# A nanobody interface with a putative PTS EIIA protein

The target was a putative PTS EIIA protein from *Selenomonas*, possibly a single domain of it: MKTILVSNNSLATVLKESLADYTLNPTCEAFCFQHPQHLATSSKLAEYFLACEEQNPQEYYLILADAFGSTAYNETVLLLERLGIRNRATVYTGVSLPMLVQLYDEDDSASDLELWKNLQPILRHAA

The starting nanobody, numbered sequentially along its chain, was: QVQLVESGGGLVQAGGSLRLSCAASGSSFSNLNIGWYRQAPGKQRDFLAVITTGGNTNYADSVKGRFTISRDNAKNTAYLQMNSLKVEDTAVYYCAAKIRGSPSPLYWGQGTQVTVSS

The two are predicted to dock like this:
Amino acid sequence: MKTILVSNNSLATVLKESLADYTLNPTCEAFCFQHPQHLATSSKLAEYFLACEEQNPQEYYLILADAFGSTAYNETVLLLERLGIRNRATVYTGVSLPMLVQLYDEDDSASDLELWKNLQPILRHAA
Amino acid sequence: QVQLVESGGGLVQAGGSLRLSCAASGSSFSNLNIGWYRQAPGKQRDFLAVITTGGNTNYADSVKGRFTISRDNAKNTAYLQMNSLKVEDTAVYYCAAKIRGSPSPLYWGQGTQVTVSS
């Protein structure tokens, strides 16, 4: 499973950097859709998904976005649909440091179900 | 509060083996995830290995197959067995602990020097 942080500004990068102080070996990627570079960020995220699909066509994606309806959220969902991988992605909004710390507190996050159980108390699921 | 003390560092020839220990106190050891890191001069601290409360392990690609992390809950100690050592493995080695379910930052040991000579 791949965990991806997306935000309109530097929040995704700051969260990834901050998480390293609280979590052993946090594995996530951060993409920031800050204007005017947001189109380049969409292209980088597309390249990332394509590389992941080449390595594992059965890959699952956990998308943690800054806010519902943000440019980062909308661009990411659109890209998942265009690539035909939306059914292998779970999208949450309102990402925070406490949520990430709890996410990486799990012994083997090997399945979406185990990850989902850890996220339920602190996340807002995006429909 | 968790306190960690590393030991077992020293000088070893390339191709040799060394076992590091991380003794923990101040919290129930069975609730700790334990990790090993290293830092060479002028470089960032690198992740090496983690062992969870359930005994599951993960390794950095650079040490996979050469290093083995383990734990002995009865002794409140985690270990890093390092085999086939290379000069590039020369660094200060740190253990770190995460209290499962805690919002606290990681706890760090003081580090132990490992020097691999050719």

The site comprised target residues A20–N25, L97, P98, V101 and Y104–D108. Target L24 lay among binder Y37, V50, K98 and L106, while binder T53 and R100 met the acidic end of the site. Every structure and effect on binding here was a model's prediction, not a measurement.

## Around target L24

The first variant, G35A with K98T, was predicted to bind far more weakly. Binder G35 had grazed L24 and K98 had rested against it, but the variant could not be placed reliably.

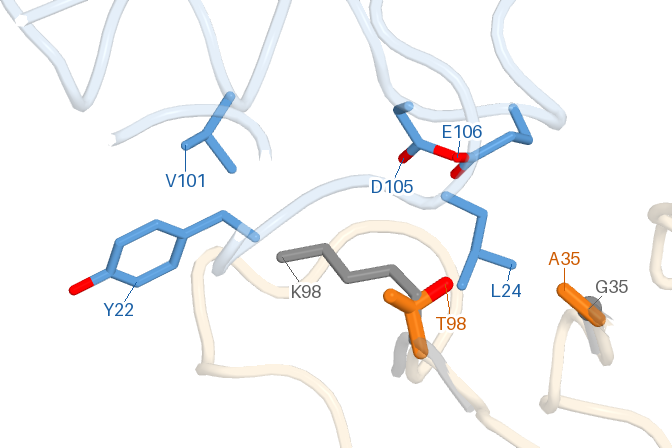
K98T and G35A near target L24 and D105, with old side chains gray, new ones orange and target residues blue. Each close-up shows one of several predicted models, with close polar atoms joined by dashes; only those that persist from model to model count as bonds in the text.

Combining I34L, G35Y, V50D and S104G also greatly weakened the modelled interaction, leaving no credible arrangement. Tyrosine may have crowded L24, and aspartate put a charge where V50 had offered it a nonpolar surface.

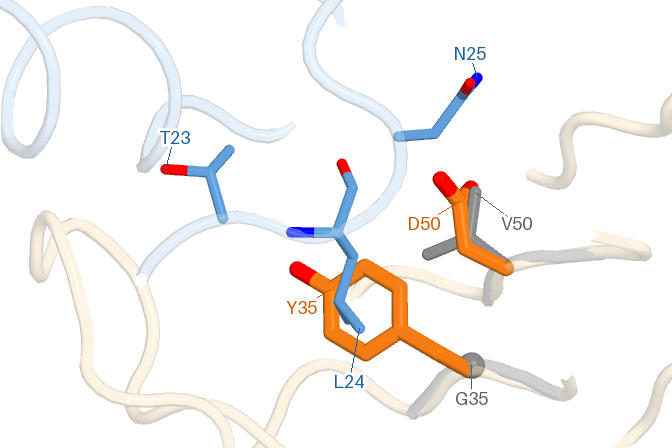
V50D and G35Y near target T23–N25, overlaid on the earlier pose.

G54S with P103F was expected to enhance affinity and became the running best. In CDR2, serine added a hydrogen bond to target D107. In CDR3, where proline had only brushed target Y22, phenylalanine reached P98 and V101, nonpolar partners suited to its ring. Either swap could have contributed.

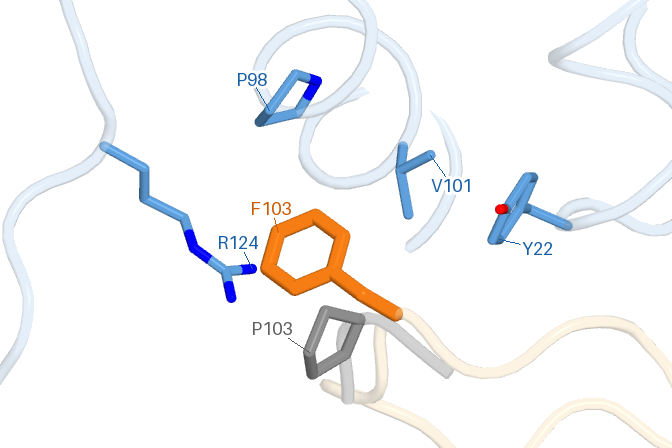
P103F beside target Y22, P98 and V101.

## The D21–N25 stretch and its binder partners

N56H with L106Q made binding much less likely, by the model, and gave no dependable pose. Binder N56 had been peripheral, whereas L106 lay along target D21–L24 and hydrogen-bonded to D21 backbone to backbone. Losing its hydrophobic side chain was the likelier cause.

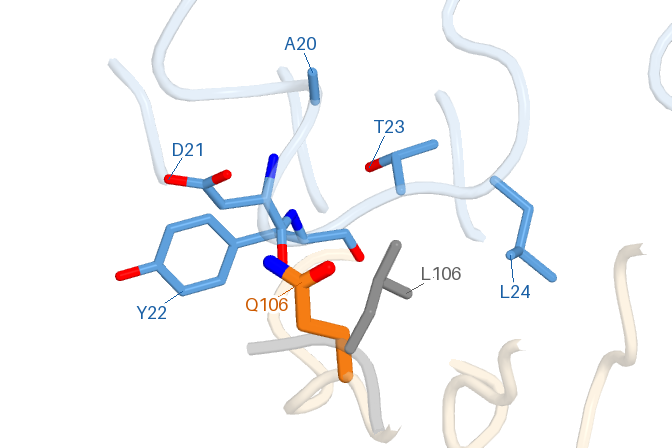
L106Q beside target A20–L24, overlaid on the earlier pose.

G35R with K98S was predicted to destabilize the complex severely, and its geometry was uncertain. Binder K98 had touched L24 and hydrogen-bonded to the Y22 backbone. Serine was probably too short for this, and arginine may have been too bulky at 35.

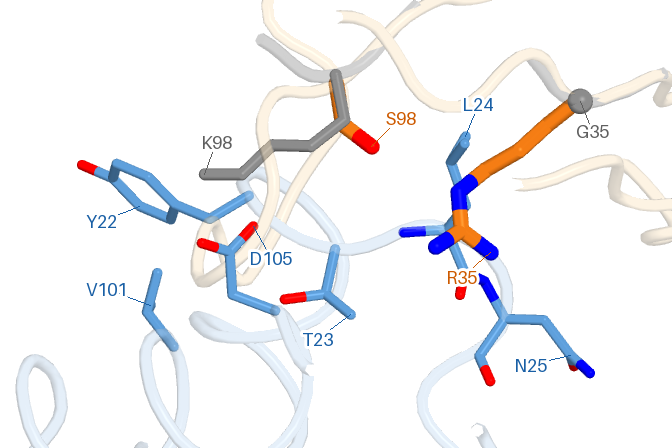
G35R and K98S near target Y22–N25 and D105, overlaid on the earlier pose.

Predicted binding was stronger with N58E and P105K, which joined the running best. Binder K105 kept proline's contact with Y22 and extended to acidic D21, while salt bridges appeared from binder K98 to target D105 and from R100 to E106. E58 sat near the like charge of target D108, so its contacts did not explain the gain.

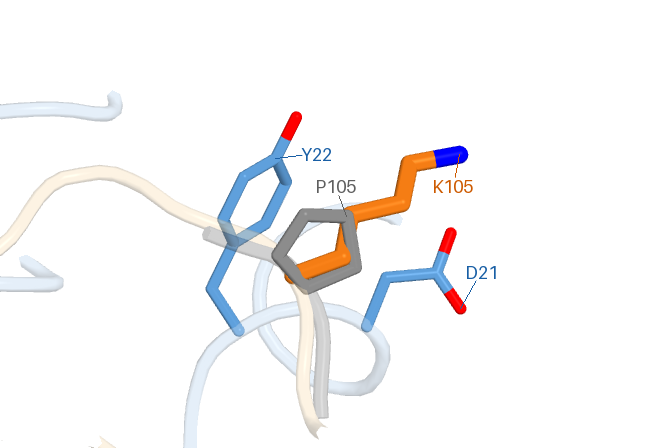
P105K beside target D21 and Y22.

I34F with L106E was expected to reduce affinity sharply, and the model found no convincing placement. Binder I34 had hardly met the target, but glutamate at 106 would have put negative charge beside D21 and nonpolar L24.

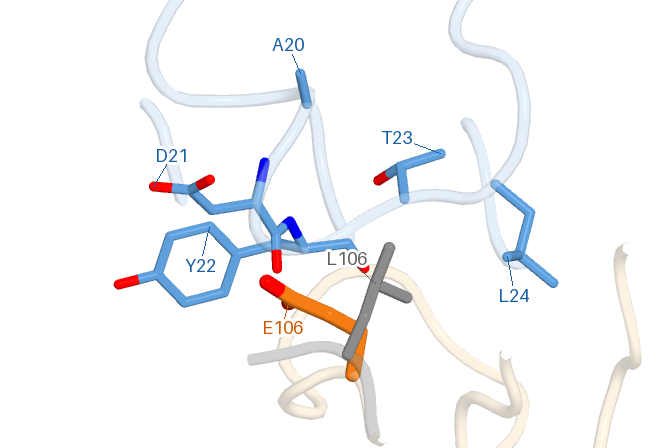
L106E beside target A20–L24, overlaid on the earlier pose.

The modelled interaction was much weaker with N33F and L106H. Histidine kept the backbone bond to D21 and added another hydrogen bond there, but lost leucine's contacts with Y22 and T23. New contacts, including F33 against target D105 and a salt bridge from K105 to D21, apparently did not compensate.

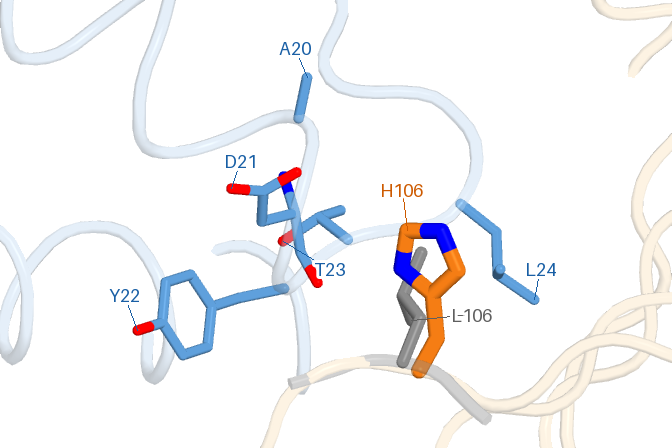
L106H beside target A20–L24.

Together, G35I, T52R, S104V and L106W left the nanobody far less likely to bind, by the model, with no trustworthy pose. Larger residues at 35 and 106 may have crowded L24 from both positions, although no swap was isolated.

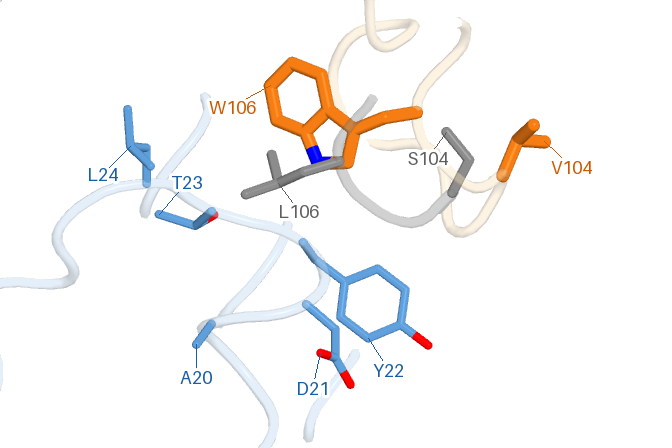
L106W and S104V near target A20–L24.

G35A with L106I weakened predicted binding. Alanine pressed against L24 and isoleucine retained leucine's partners, yet binder Y37 lost L24, K98 lost its salt bridge, and K105 lost D21. Even small changes of shape seemed to disturb the fit. Because A35 allowed a pose here, K98T became the stronger suspect in the first variant.

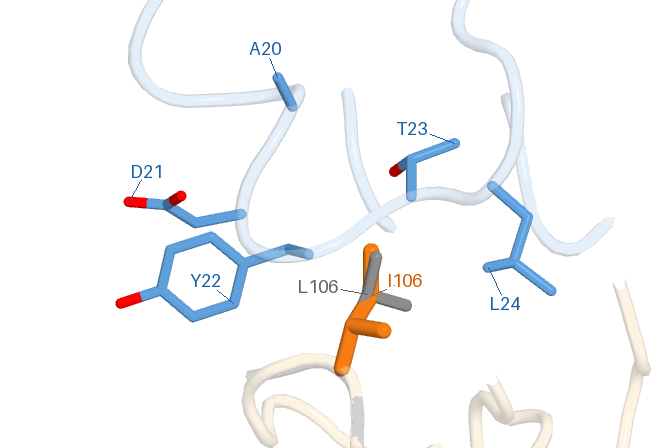
L106I beside target A20–L24.

## CDR2 and CDR3 along target L97–D108

R100E with F103P was predicted to destabilize the complex greatly. Arginine had bonded to the D105 backbone and paired with E106, whereas glutamate scarcely reached this acidic patch. Restoring proline also surrendered the phenyl ring's close fit with Y22, L97, P98 and V101.

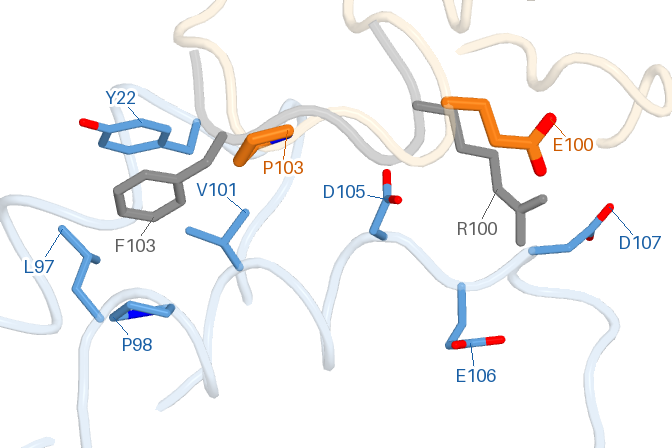
F103P and R100E near target Y22, L97, P98, V101 and D105–D107.

N56Y with G101N left predicted binding essentially unchanged and was not retained. Tyrosine made no lasting target contact, much as N56 had made little. Binder residue 101 still bonded to D105 through its backbone, an interaction that did not require glycine.

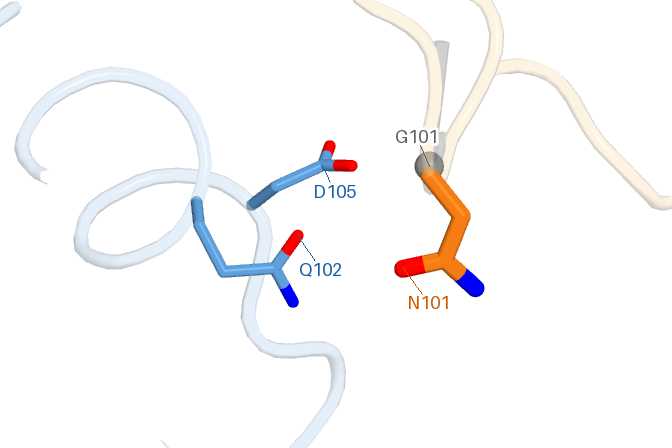
G101N beside target Q102 and D105.

S54D with S104P was expected to lower affinity drastically, and no reliable pose emerged. Aspartate replaced a hydrogen-bond partner of D107 with a potentially repulsive charge. Binder S104 had only skimmed Y22, but proline may have distorted CDR3.

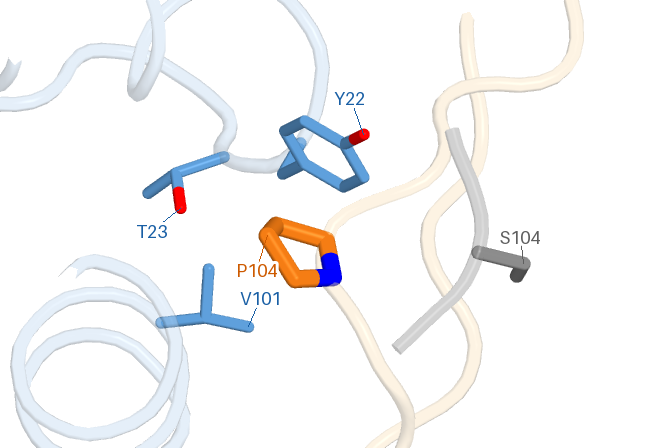
S104P near target Y22, T23 and V101, overlaid on the earlier pose.

T52R, N56R, K98R and S104E together strengthened the modelled interaction and were carried forward. Unlike threonine, R52 hydrogen-bonded to the backbone of target Y104. R98 kept the L24 contact and D105 salt bridge but released Y22. R56 and E104 remained peripheral, and S54 touched D107 without its hydrogen bond. Added positive charge plausibly suited this acidic surface, though no single swap could be credited.

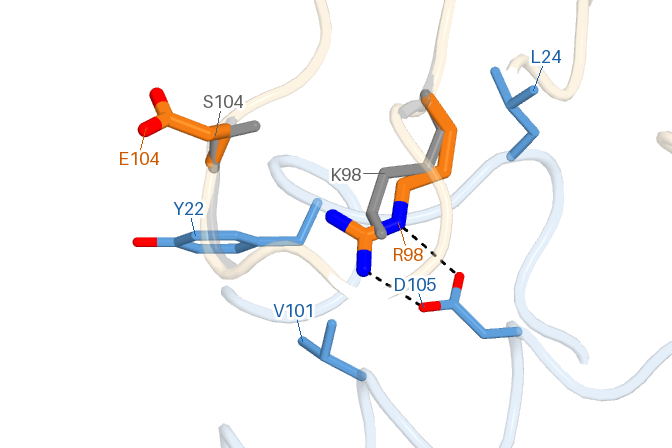
K98R and S104E near target Y22, L24, V101 and D105.

With G35Y, R52K, S54R and R100H, predicted binding fell steeply and the placement became uncertain. The swaps removed the arginines that had engaged Y104, D105 and D107, and again introduced bulk near L24. Their effects could not be separated.

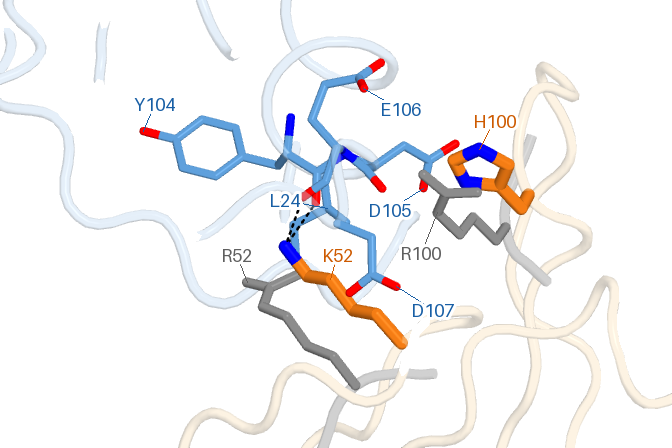
R52K and R100H near target L24 and Y104–D107.

## The binder surface facing L24 and N25

I34F with E58R had about the same expected affinity, so the running best stood. Arginine gained a hydrogen bond to the N25 backbone and S54 regained its bond to D107, without evident benefit. F34 stayed marginal, suggesting that L106E had driven the earlier loss in which I34F took part.

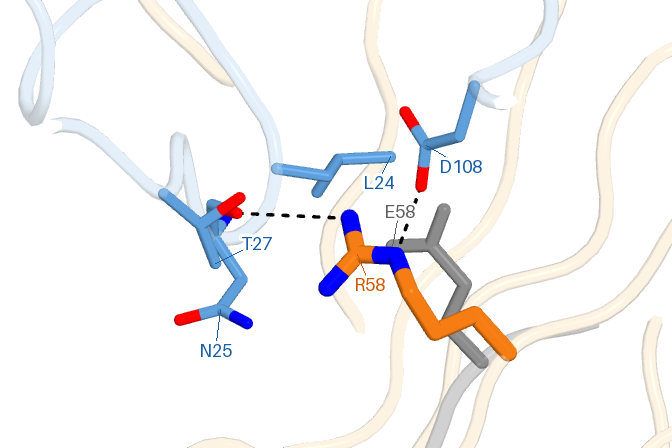
E58R near target L24, N25 and D108.

A96K with G101S made the complex much less likely to form, by the model. Lysine brought a charged side chain against L24, which alanine had just brushed. Serine added a hydrogen bond to D105, but binder R100 lost its hold on that residue, and Y37 shifted its hydrogen bond from the N25 backbone to that of L24. Crowding around L24 was one possible explanation.

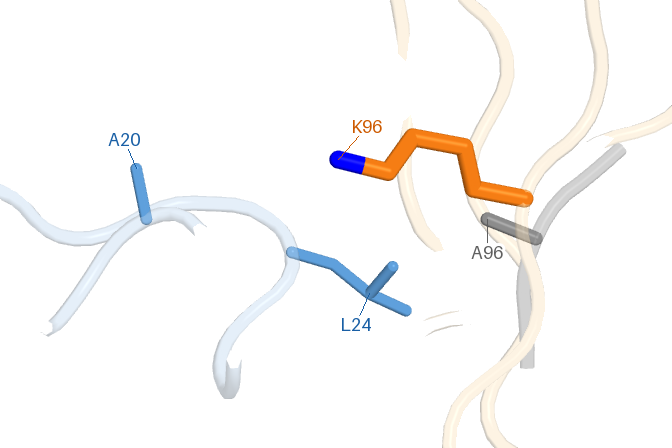
A96K beside target A20 and L24.

## The resulting interface

The best design overall carried T52R, G54S, N56R, N58E, K98R, P103F, S104E and P105K: QVQLVESGGGLVQAGGSLRLSCAASGSSFSNLNIGWYRQAPGKQRDFLAVIRTSGRTEYADSVKGRFTISRDNAKNTAYLQMNSLKVEDTAVYYCAARIRGSFEKLYWGQGTQVTVSS

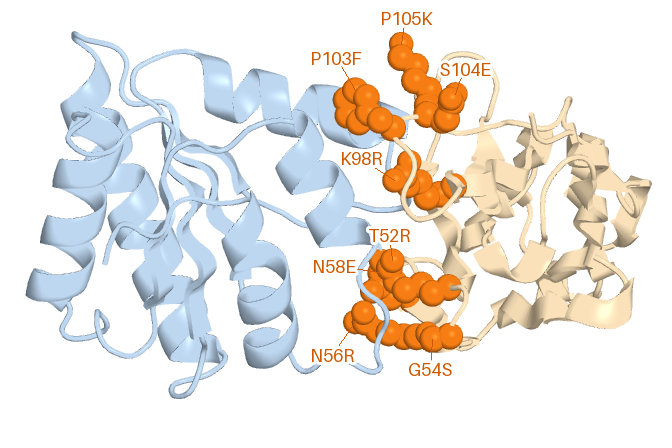
The final complex, with the target pale blue, the binder pale orange and side chains changed from the start as orange spheres.

Its predicted binding was far stronger than the starting nanobody's, although confidence in the interface was moderate. Because swaps came in groups, individual preferences remained inferences.

The predictions favored a close, largely nonpolar fit around target L24, supplied by binder Y37, V50, L106 and the long side chain of residue 98, with F47 against N25. Leucine at 106 and glycine at 35 fared best in every comparison. An aromatic residue at 103 suited the Y22, L97, P98 and V101 patch. Along target Y104–D107, the favored design offered arginines at 52, 98 and 100, a small polar residue at 54 and the backbone of 101, while lysine at 105 faced D21.

The changes to avoid, by these predictions, were bulk or new charge at 35, 50 and 96, replacement of L106, a short side chain at 98, acidic residues at 54 or 100, and proline at 103 or 104. Positions 34, 56 and 58 appeared more permissive, and an extra hydrogen bond offered little when the surrounding fit was disturbed.